# Tuning an antibody Fv against a bacterial YjdM domain

The starting design was an antibody Fv modelled against a bacterial YjdM C-terminal domain-containing protein. All structures and binding effects here came from computer prediction, not laboratory testing.

Target: MAEDRRVWKDAFGNELKDGDSVTAIKDLKVRGSSSVVKVGTKVKNIRLSEGDHDIDCKIEGFGAMQLKSEYIKKA

Starting design: VH: QVQLVQSGAEVKKPGASVKVSCKVSGYTLTDLNTHWVRQAPGKGLEWMGGFYSVDDIIIYAQKFQGRVTMTEDTSTDTAYMELSSLRSEDTAVYYCATEPTDDDEELSDVPWGRGTLVTVSS VL: QSALTQPPSASGSPGQSVTISCTGTSSDDGRIGDVSWYQQHPGKAPKLMIYEVSKRPSGVPDRFSGSKSGNTASLTVSGLQAEDEADYYCSSDAGLDDLIVFGTGTKVTVL

A model of the two together, with the target as the first chain:
């Protein structure tokens, strides 16, 4: 059986796994809202996804979210 | 002028999935935030989630988390909403609606699709 | 999450004004956020009438106006016309659990 699997990495090359905690490395803006995910926001218990939006998470005030691993750093 | 063309009506059985499309013309999809809103017969509007293009973020309403997936194909300027594990209470008209990502851009048109009826019945 | 509360109905004669309230469950510091208002005629998609509390999209007449105070937004339709008979929904980006929440809807009848 092939052992190839995708390796998910944060913006700095650190390997990510389900359940990791990460932080935002930039402000992530949502137009039409007064809320943004500020740089440094900590996000716990992420799930990895095979799609282009490779991080599933939940952020208080925003709900369930999918974002790209290039915008986060492993805590 | 932005135009939104949605896929046709669908009839599904409980437990199935449905994928509704929304083709955008008159704008590049990546310059828009795209929302999905549903309305059960005789009921109000219910926000399902949105695709926010500036920082490439997808946000789902808590009620649909785990059952909804929103994707976009920028080569065809088409947004998609897929809802899985359908139940009879998912019978509704599903709308796509867009807004420019540029905060300074005046809204001149109401960019809602005409809706896609999804009927879930055994 | 609870929908924003709107009166179920409102009515007025042609030329009169009606005002529709939209109240969130959040009580903090104008936490109702950016409010939009939508008009929906039977069998049609909603149409945006007001965004960012008080701004009108191009093509929406100035007899439609929006405001907010605290946790309550208002839509006022002045110079009421027969075509204003429709359902009206507010939305807010200040939801407690969800980013966006809609109101319960108000049926406006022109007498």
């Amino acid at each position: 059986m092939a052992e190839d699997r995708r390796v998910w990495k944060d913006a700095f090359g650190n390997e990510l796994k389900d359940g990791d905690s990460v932080t935002a490395i930039k402000d992530l803006k949502v137009r039409g809202s007064s809320s943004v995910v500020k740089v440094g926001t900590k996000v716990k218990n992420i799930r990895l996804s095979e799609g282009d939006h490779d991080i599933d998470c939940k952020i208080e005030g925003f709900g369930a979210m999918q974002l790209k691993s290039e915008y986060i750093k492993k805590a | 002028q932005v135009q939104l063309v949605q896929s046709g009506a669908e009839v599904k059985k409980p437990g199935a999935s449905v994928k509704v499309s929304c083709k955008v013309s008159g704008y590049t999809l990546t310059d828009l935030n795209t929302h999905w809103v549903r309305q059960a017969p005789g009921k109000g509007l219910e926000w399902m989630g949105g695709f926010y293009s500036v920082d490439d973020i997808i946000i789902y309403a808590q009620k649909f988390q785990g059952r909804v997936t929103m994707t976009e194909d920028t080569s065809t300027d088409t947004a998609y909403m897929e809802l899985s594990s359908l139940r009879s209470e998912d019978t509704a008209v599903y709308y796509c609606a867009t807004e420019p990502t540029d905060d300074d851009e005046e809204l001149s048109d109401v960019p809602w699709g005409r809706g896609t009826l999804v009927t879930v019945s055994s | 999450q609870s929908a924003l509360t709107q009166p179920p109905s409102a009515s007025g004669s042609p030329g009169q004004s009606v005002t529709i309230s939209c109240t969130g469950t959040s009580s903090d510091d104008g936490r109702i956020g950016d409010v939009s208002w939508y008009q929906q005629h039977p069998g049609k998609a909603p149409k945006l009438m007001i965004y960012e509390v008080s701004k009108r999209p191009s093509g929406v007449p100035d007899r439609f106006s929006g405001s907010k105070s605290g946790n309550t937004a208002s839509l006022t339709v002045s110079g009421l016309q027969a075509e204003d008979e429709a359902d009206y929904y507010c939305s807010s980006d200040a939801g407690l659990d969800d980013l966006i929440v809609f109101g319960t809807g108000t049926k406006v009848t022109v007498l």

With each chain numbered sequentially, most contacts came from CDR-H2. Heavy-chain I58 and nearby framework Y60 made backbone hydrogen bonds with target strand residues Q66 and A64, while heavy-chain I57 and I59 covered a hydrophobic patch of target L28, V30, F62 and M65. Heavy-chain D55, D56 and D103 formed salt bridges with target K26, K68 and R31, respectively.

Each design below was compared with the parent sequence, meaning the best one so far.

## 1. Heavy-chain I58N

Heavy-chain I58N ranked far lower. The isoleucine had rested against target H53 and Q66, and asparagine yielded no reliable pose. A polar side chain with low strand propensity probably suited this backbone pairing poorly.

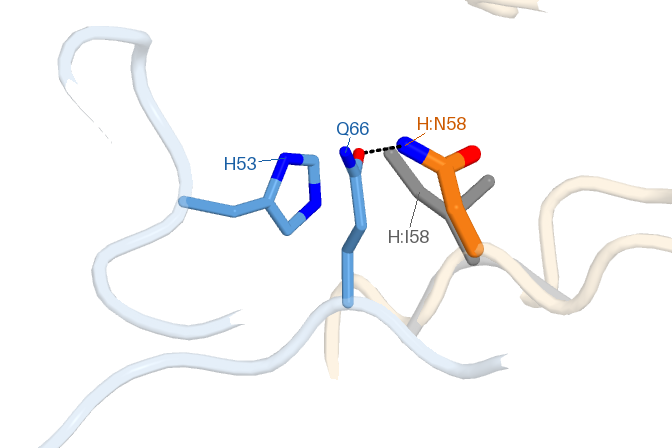
Heavy-chain I58N beside target H53 and Q66, with the old side chain gray, the new one orange and target residues blue. Only one of the repeated predictions is pictured each time, with dashes for its possible hydrogen bonds; the text follows the consensus of the predictions, so the two can differ.

## 2. Heavy-chain E105D

Heavy-chain E105D ranked lower. This CDR-H3 glutamate had only grazed target R31, and aspartate held no consistent contact. Shorter reach may have mattered, though so faint a contact explains little.

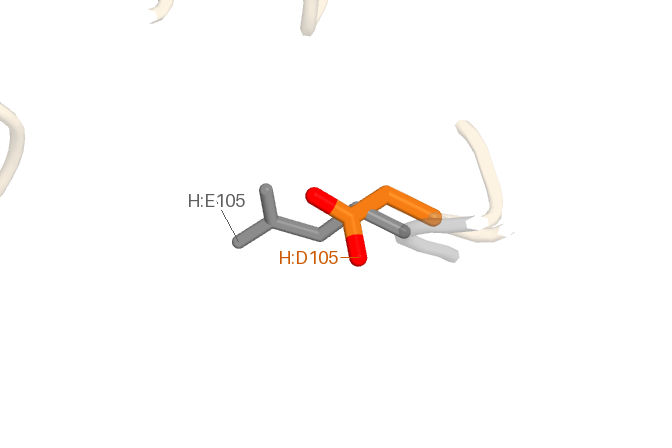
Heavy-chain E105D, with no target residue near enough to draw.

## 3. Heavy-chain I57E

With heavy-chain I57E, the design ranked far lower. Isoleucine had packed against target L28 and M65, whereas the glutamate version could not be placed confidently. Burying a charge against those hydrophobic residues was likely costly.

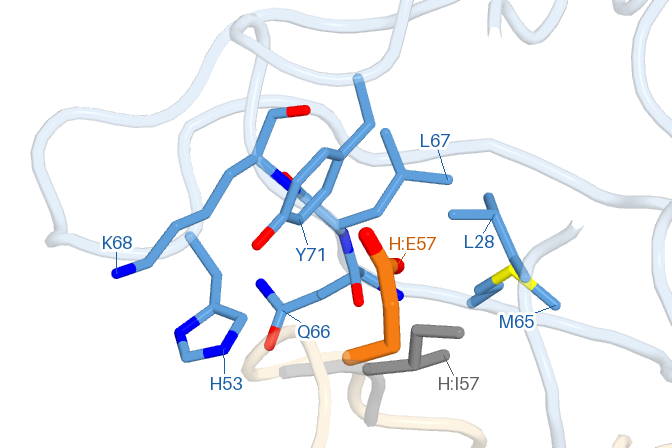
Heavy-chain I57E, overlaid on the earlier pose, with target L28, H53, M65, Q66, L67, K68 and Y71.

## 4. Heavy-chain V54E + light-chain L96K

Heavy-chain V54E + light-chain L96K ranked higher and became the parent sequence. Neither original residue had held a steady contact. The CDR-H2 glutamate now lay against target K29 and formed a salt bridge, while the CDR-L3 lysine just brushed target G61. Heavy-chain D103 also gained hydrogen bonds to target S33. Charge pairing plausibly helped, but neither change was tested alone.

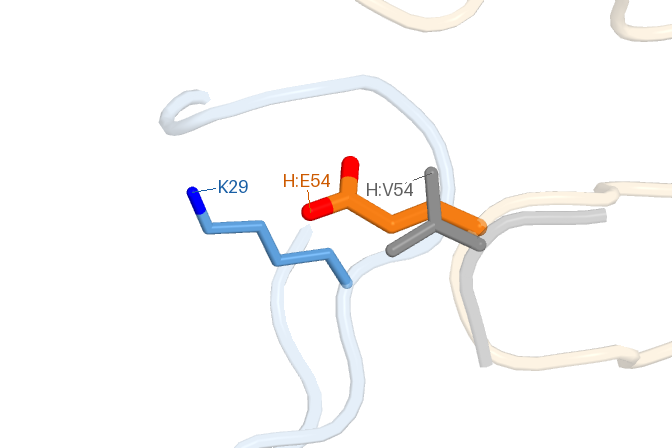
Heavy-chain V54E beside target K29.

## 5. Heavy-chain F51L + I59V

The pair heavy-chain F51L + I59V ranked lower. Leucine lost the ring's contact with target H53, and valine kept target M65 but no longer reached V30 or F62. Either smaller side chain could have left the interface underfilled.

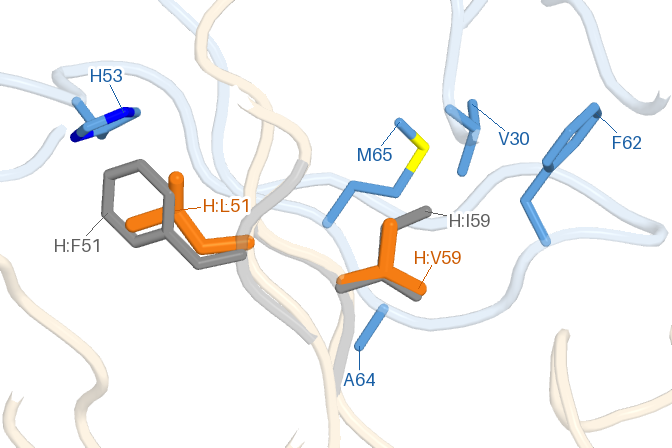
Heavy-chain F51L + I59V with target V30, H53, F62, A64 and M65.

## 6. Light-chain L99I

Light-chain L99I ranked below the parent sequence. The CDR-L3 leucine had touched target R31 and F62, but isoleucine kept only F62. Heavy-chain Y52 also lost its packing on R31. Since the two isomers differ only in branching, shape probably mattered.

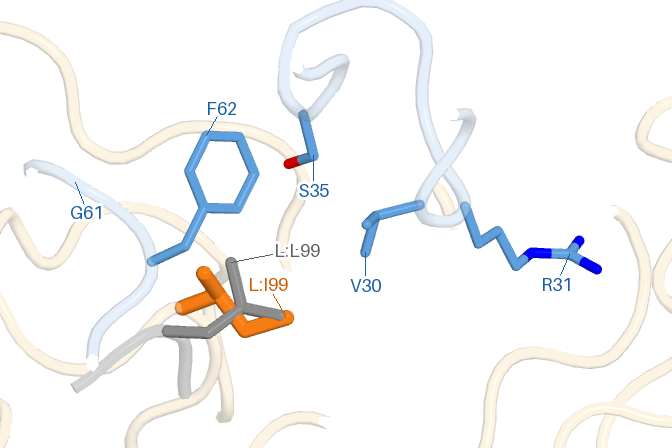
Light-chain L99I with target V30, R31, S35, G61 and F62.

## 7. Heavy-chain Y52L

Heavy-chain Y52L ranked lower. Tyrosine had spanned target V30 and R31, while leucine reached only V30. Despite new contacts elsewhere, the salt bridges from heavy-chain E54 and D55 disappeared. The ring may have both supported the arginine and positioned the loop.

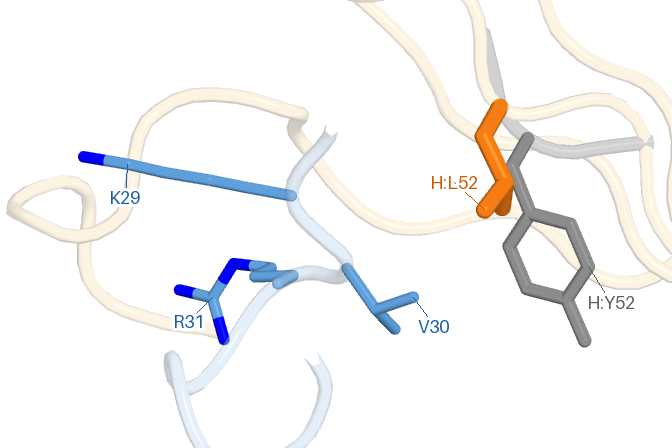
Heavy-chain Y52L with target K29, V30 and R31.

## 8. Heavy-chain N33Q + I57L

Together, heavy-chain N33Q + I57L ranked lower. In CDR-H1, asparagine had skimmed target V30, and glutamine packed against R31. Leucine at 57 retained target L28 but lost M65, and the heavy-chain E54 salt bridge broke. Either change might have disturbed the fit.

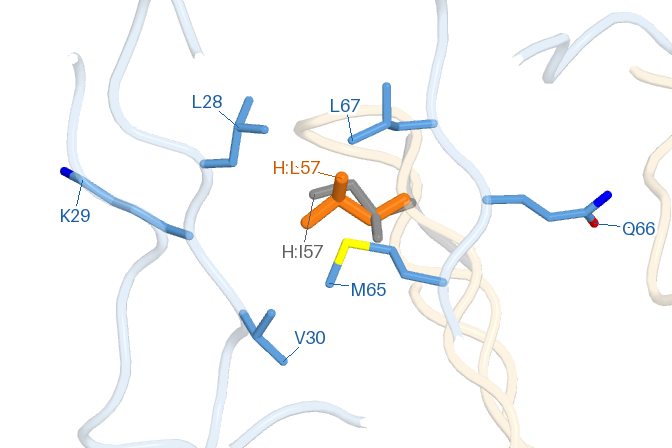
Heavy-chain I57L with target L28, K29, V30, M65, Q66 and L67.

## 9. Heavy-chain I58Q

Heavy-chain I58Q ranked far lower. Glutamine preserved the packing on target H53 and the backbone bond to Q66, even adding a hydrogen bond to H53. However, heavy-chain F51 lost H53, and light-chain D93 lost a salt bridge to target R31. The contacts hardly explain the drop's size, but both amides tried here suggest a preference for a hydrophobic, β-branched residue.

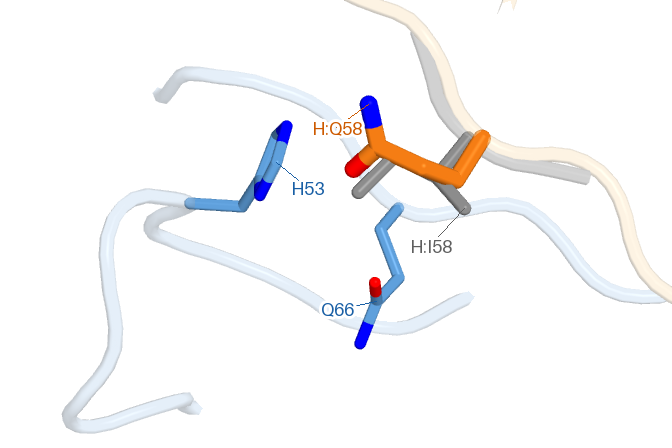
Heavy-chain I58Q beside target H53 and Q66.

## 10. Heavy-chain D56S + I59P

Combining heavy-chain D56S + I59P gave a lower-ranked design. Serine gave up the salt bridge to target K68 and the side-chain hydrogen bond to H53. Proline, like valine earlier, kept target M65 but lost V30 and F62. Lost charge, reduced packing or proline's constrained backbone could each have contributed.

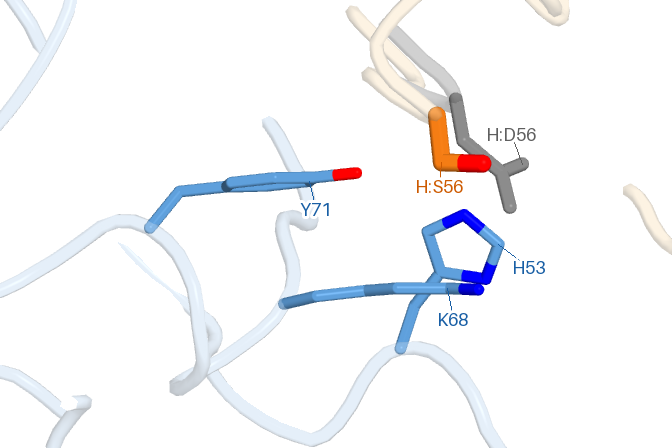
Heavy-chain D56S with target H53, K68 and Y71.

## 11. Light-chain D97W

Light-chain D97W ranked higher and was carried forward. The CDR-L3 aspartate had barely met target G63, whereas tryptophan lay across target K58, I59 and E60. Neighboring light-chain K96 gained packing on target E60 and a backbone hydrogen bond with G61. The broad indole probably anchored the loop, and removing an acid near E60 may also have helped.

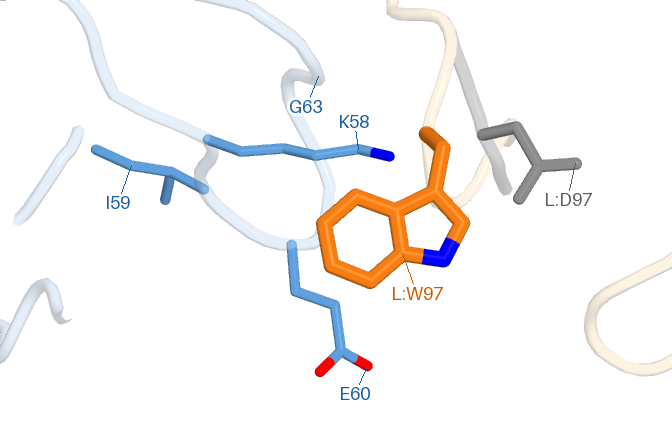
Light-chain D97W with target K58, I59, E60 and G63.

## 12. Heavy-chain N33V

Heavy-chain N33V ranked far lower. Asparagine had only brushed target V30 and R31, and valine made no lasting contact. Light-chain L99 and I100 lost R31, and light-chain W97 lost target I59. The asparagine may have organized the surrounding loops, since its direct contacts explain little.

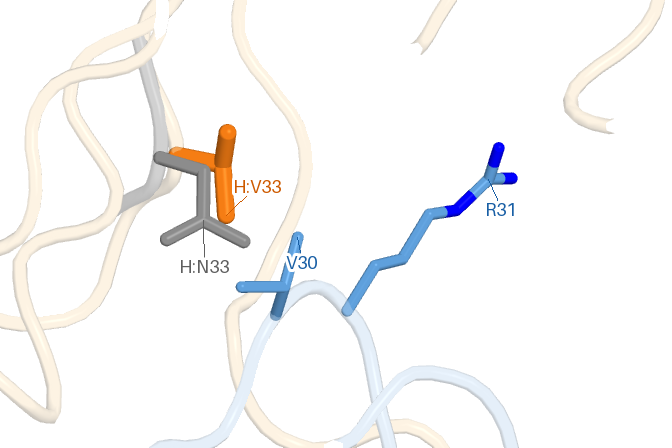
Heavy-chain N33V near target V30 and R31.

## 13. Light-chain W97I

After light-chain W97I, the design ranked lower. Isoleucine merely grazed target G63, abandoning the tryptophan's contacts with target K58, I59 and E60. Heavy-chain Q62 also lost its hydrogen bond to K58. Hydrophobicity without a large ring was apparently insufficient.

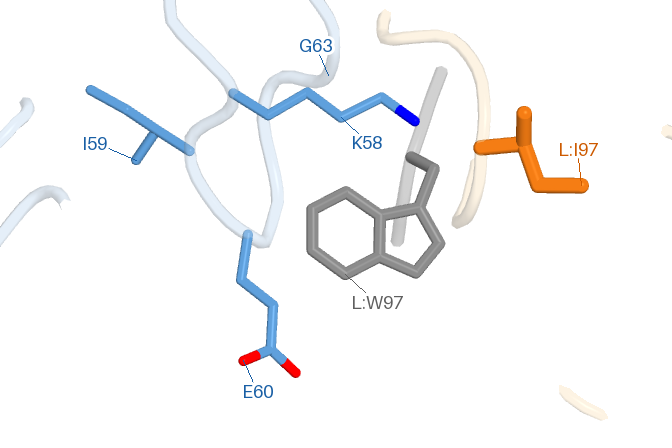
Light-chain W97I with target K58, I59, E60 and G63.

## 14. Light-chain W97K + L99F

Light-chain W97K + L99F ranked lower. Lysine likewise lost the tryptophan's packing and only skimmed target G63. Phenylalanine kept target F62 and exchanged R31 for V30 and S33. Losing the indole was a plausible cause, though the phenylalanine's own effect remained unresolved.

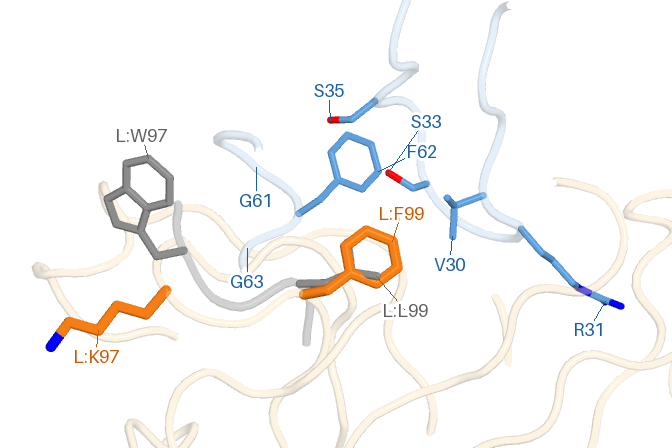
Light-chain W97K + L99F with target V30, R31, S33, S35, G61, F62 and G63.

## 15. Heavy-chain D55Y

Heavy-chain D55Y ranked higher, becoming the parent sequence. Aspartate had made a salt bridge with target K26, touched L28 and hydrogen-bonded with K29 and Y71. Tyrosine instead packed against all four. Heavy-chain T101 gained a backbone hydrogen bond to K29, and heavy-chain D103 a salt bridge. Lysines have long nonpolar stems, so covering them with a ring probably outweighed the lost polar contacts.

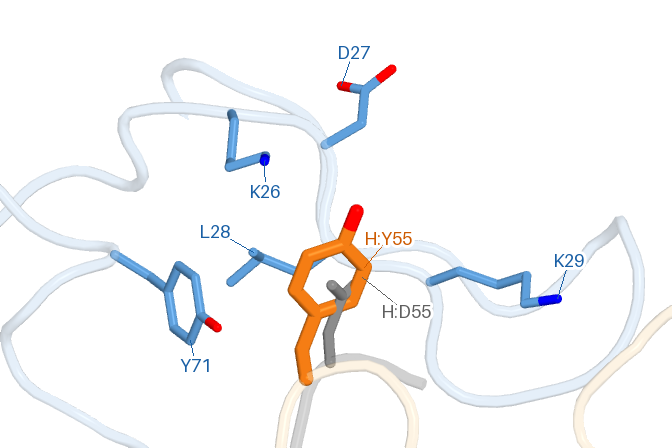
Heavy-chain D55Y with target K26, D27, L28, K29 and Y71.

## 16. Heavy-chain T101A + D103S

Heavy-chain T101A + D103S ranked lower. Alanine lost the backbone bond to target K29, and serine traded the K29 salt bridge and G32 contact for packing on R31. Other CDR-H3 residues gained contacts with R31, so the loop may have shifted away from K29. The two changes' effects could not be separated.

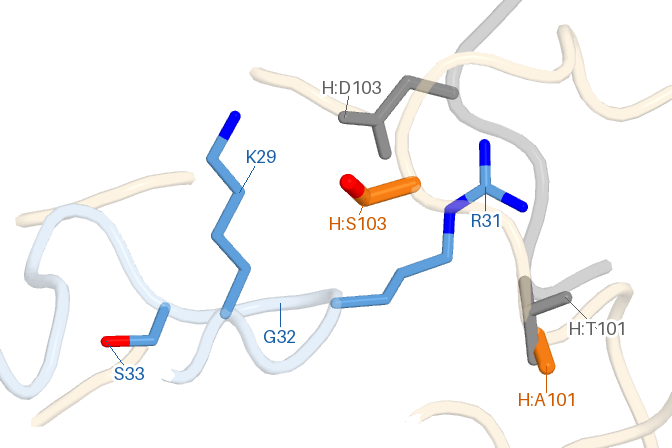
Heavy-chain T101A + D103S with target K29, R31, G32 and S33.

## The resulting design

The best design was number 15, carrying heavy-chain V54E + D55Y and light-chain L96K + D97W. It ranked far higher than the start, with a confidently predicted interface.

Final design: VH: QVQLVQSGAEVKKPGASVKVSCKVSGYTLTDLNTHWVRQAPGKGLEWMGGFYSEYDIIIYAQKFQGRVTMTEDTSTDTAYMELSSLRSEDTAVYYCATEPTDDDEELSDVPWGRGTLVTVSS VL: QSALTQPPSASGSPGQSVTISCTGTSSDDGRIGDVSWYQQHPGKAPKLMIYEVSKRPSGVPDRFSGSKSGNTASLTVSGLQAEDEADYYCSSDAGKWDLIVFGTGTKVTVL

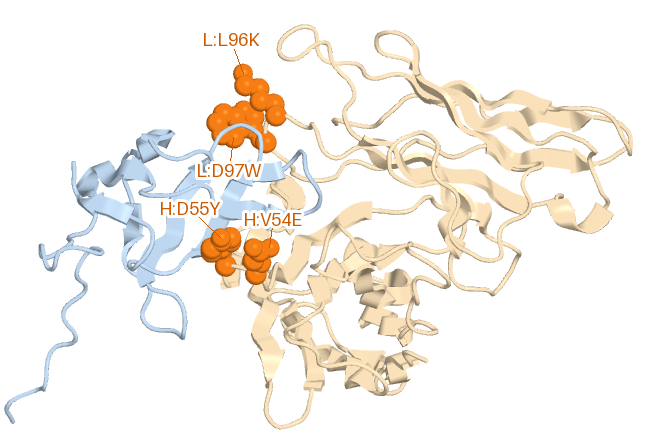
The final complex, with the target pale blue, the binder pale orange and changed side chains as orange spheres.

## What the predictions favor

The predictions favored a hydrophobic CDR-H2 strand, with heavy-chain I57, I58 and I59 against target M65, H53, V30 and F62, and backbone pairing to Q66 and A64. Aromatics suited the flanks: heavy-chain Y52 at target V30 and R31, heavy-chain Y55 across target K26, L28, K29 and Y71, and light-chain W97 across target K58 to E60.

Acids at heavy-chain 54, 56 and 103 complemented target K29 and K68, although their evidence came from paired changes. Heavy-chain N33 and E105 and light-chain L99 were best left alone.

For predicted binding, the main things to avoid were charge at heavy-chain 57, amides at heavy-chain 58, valine at heavy-chain 33, and aliphatic replacements for the rings at heavy-chain 52 and light-chain 97.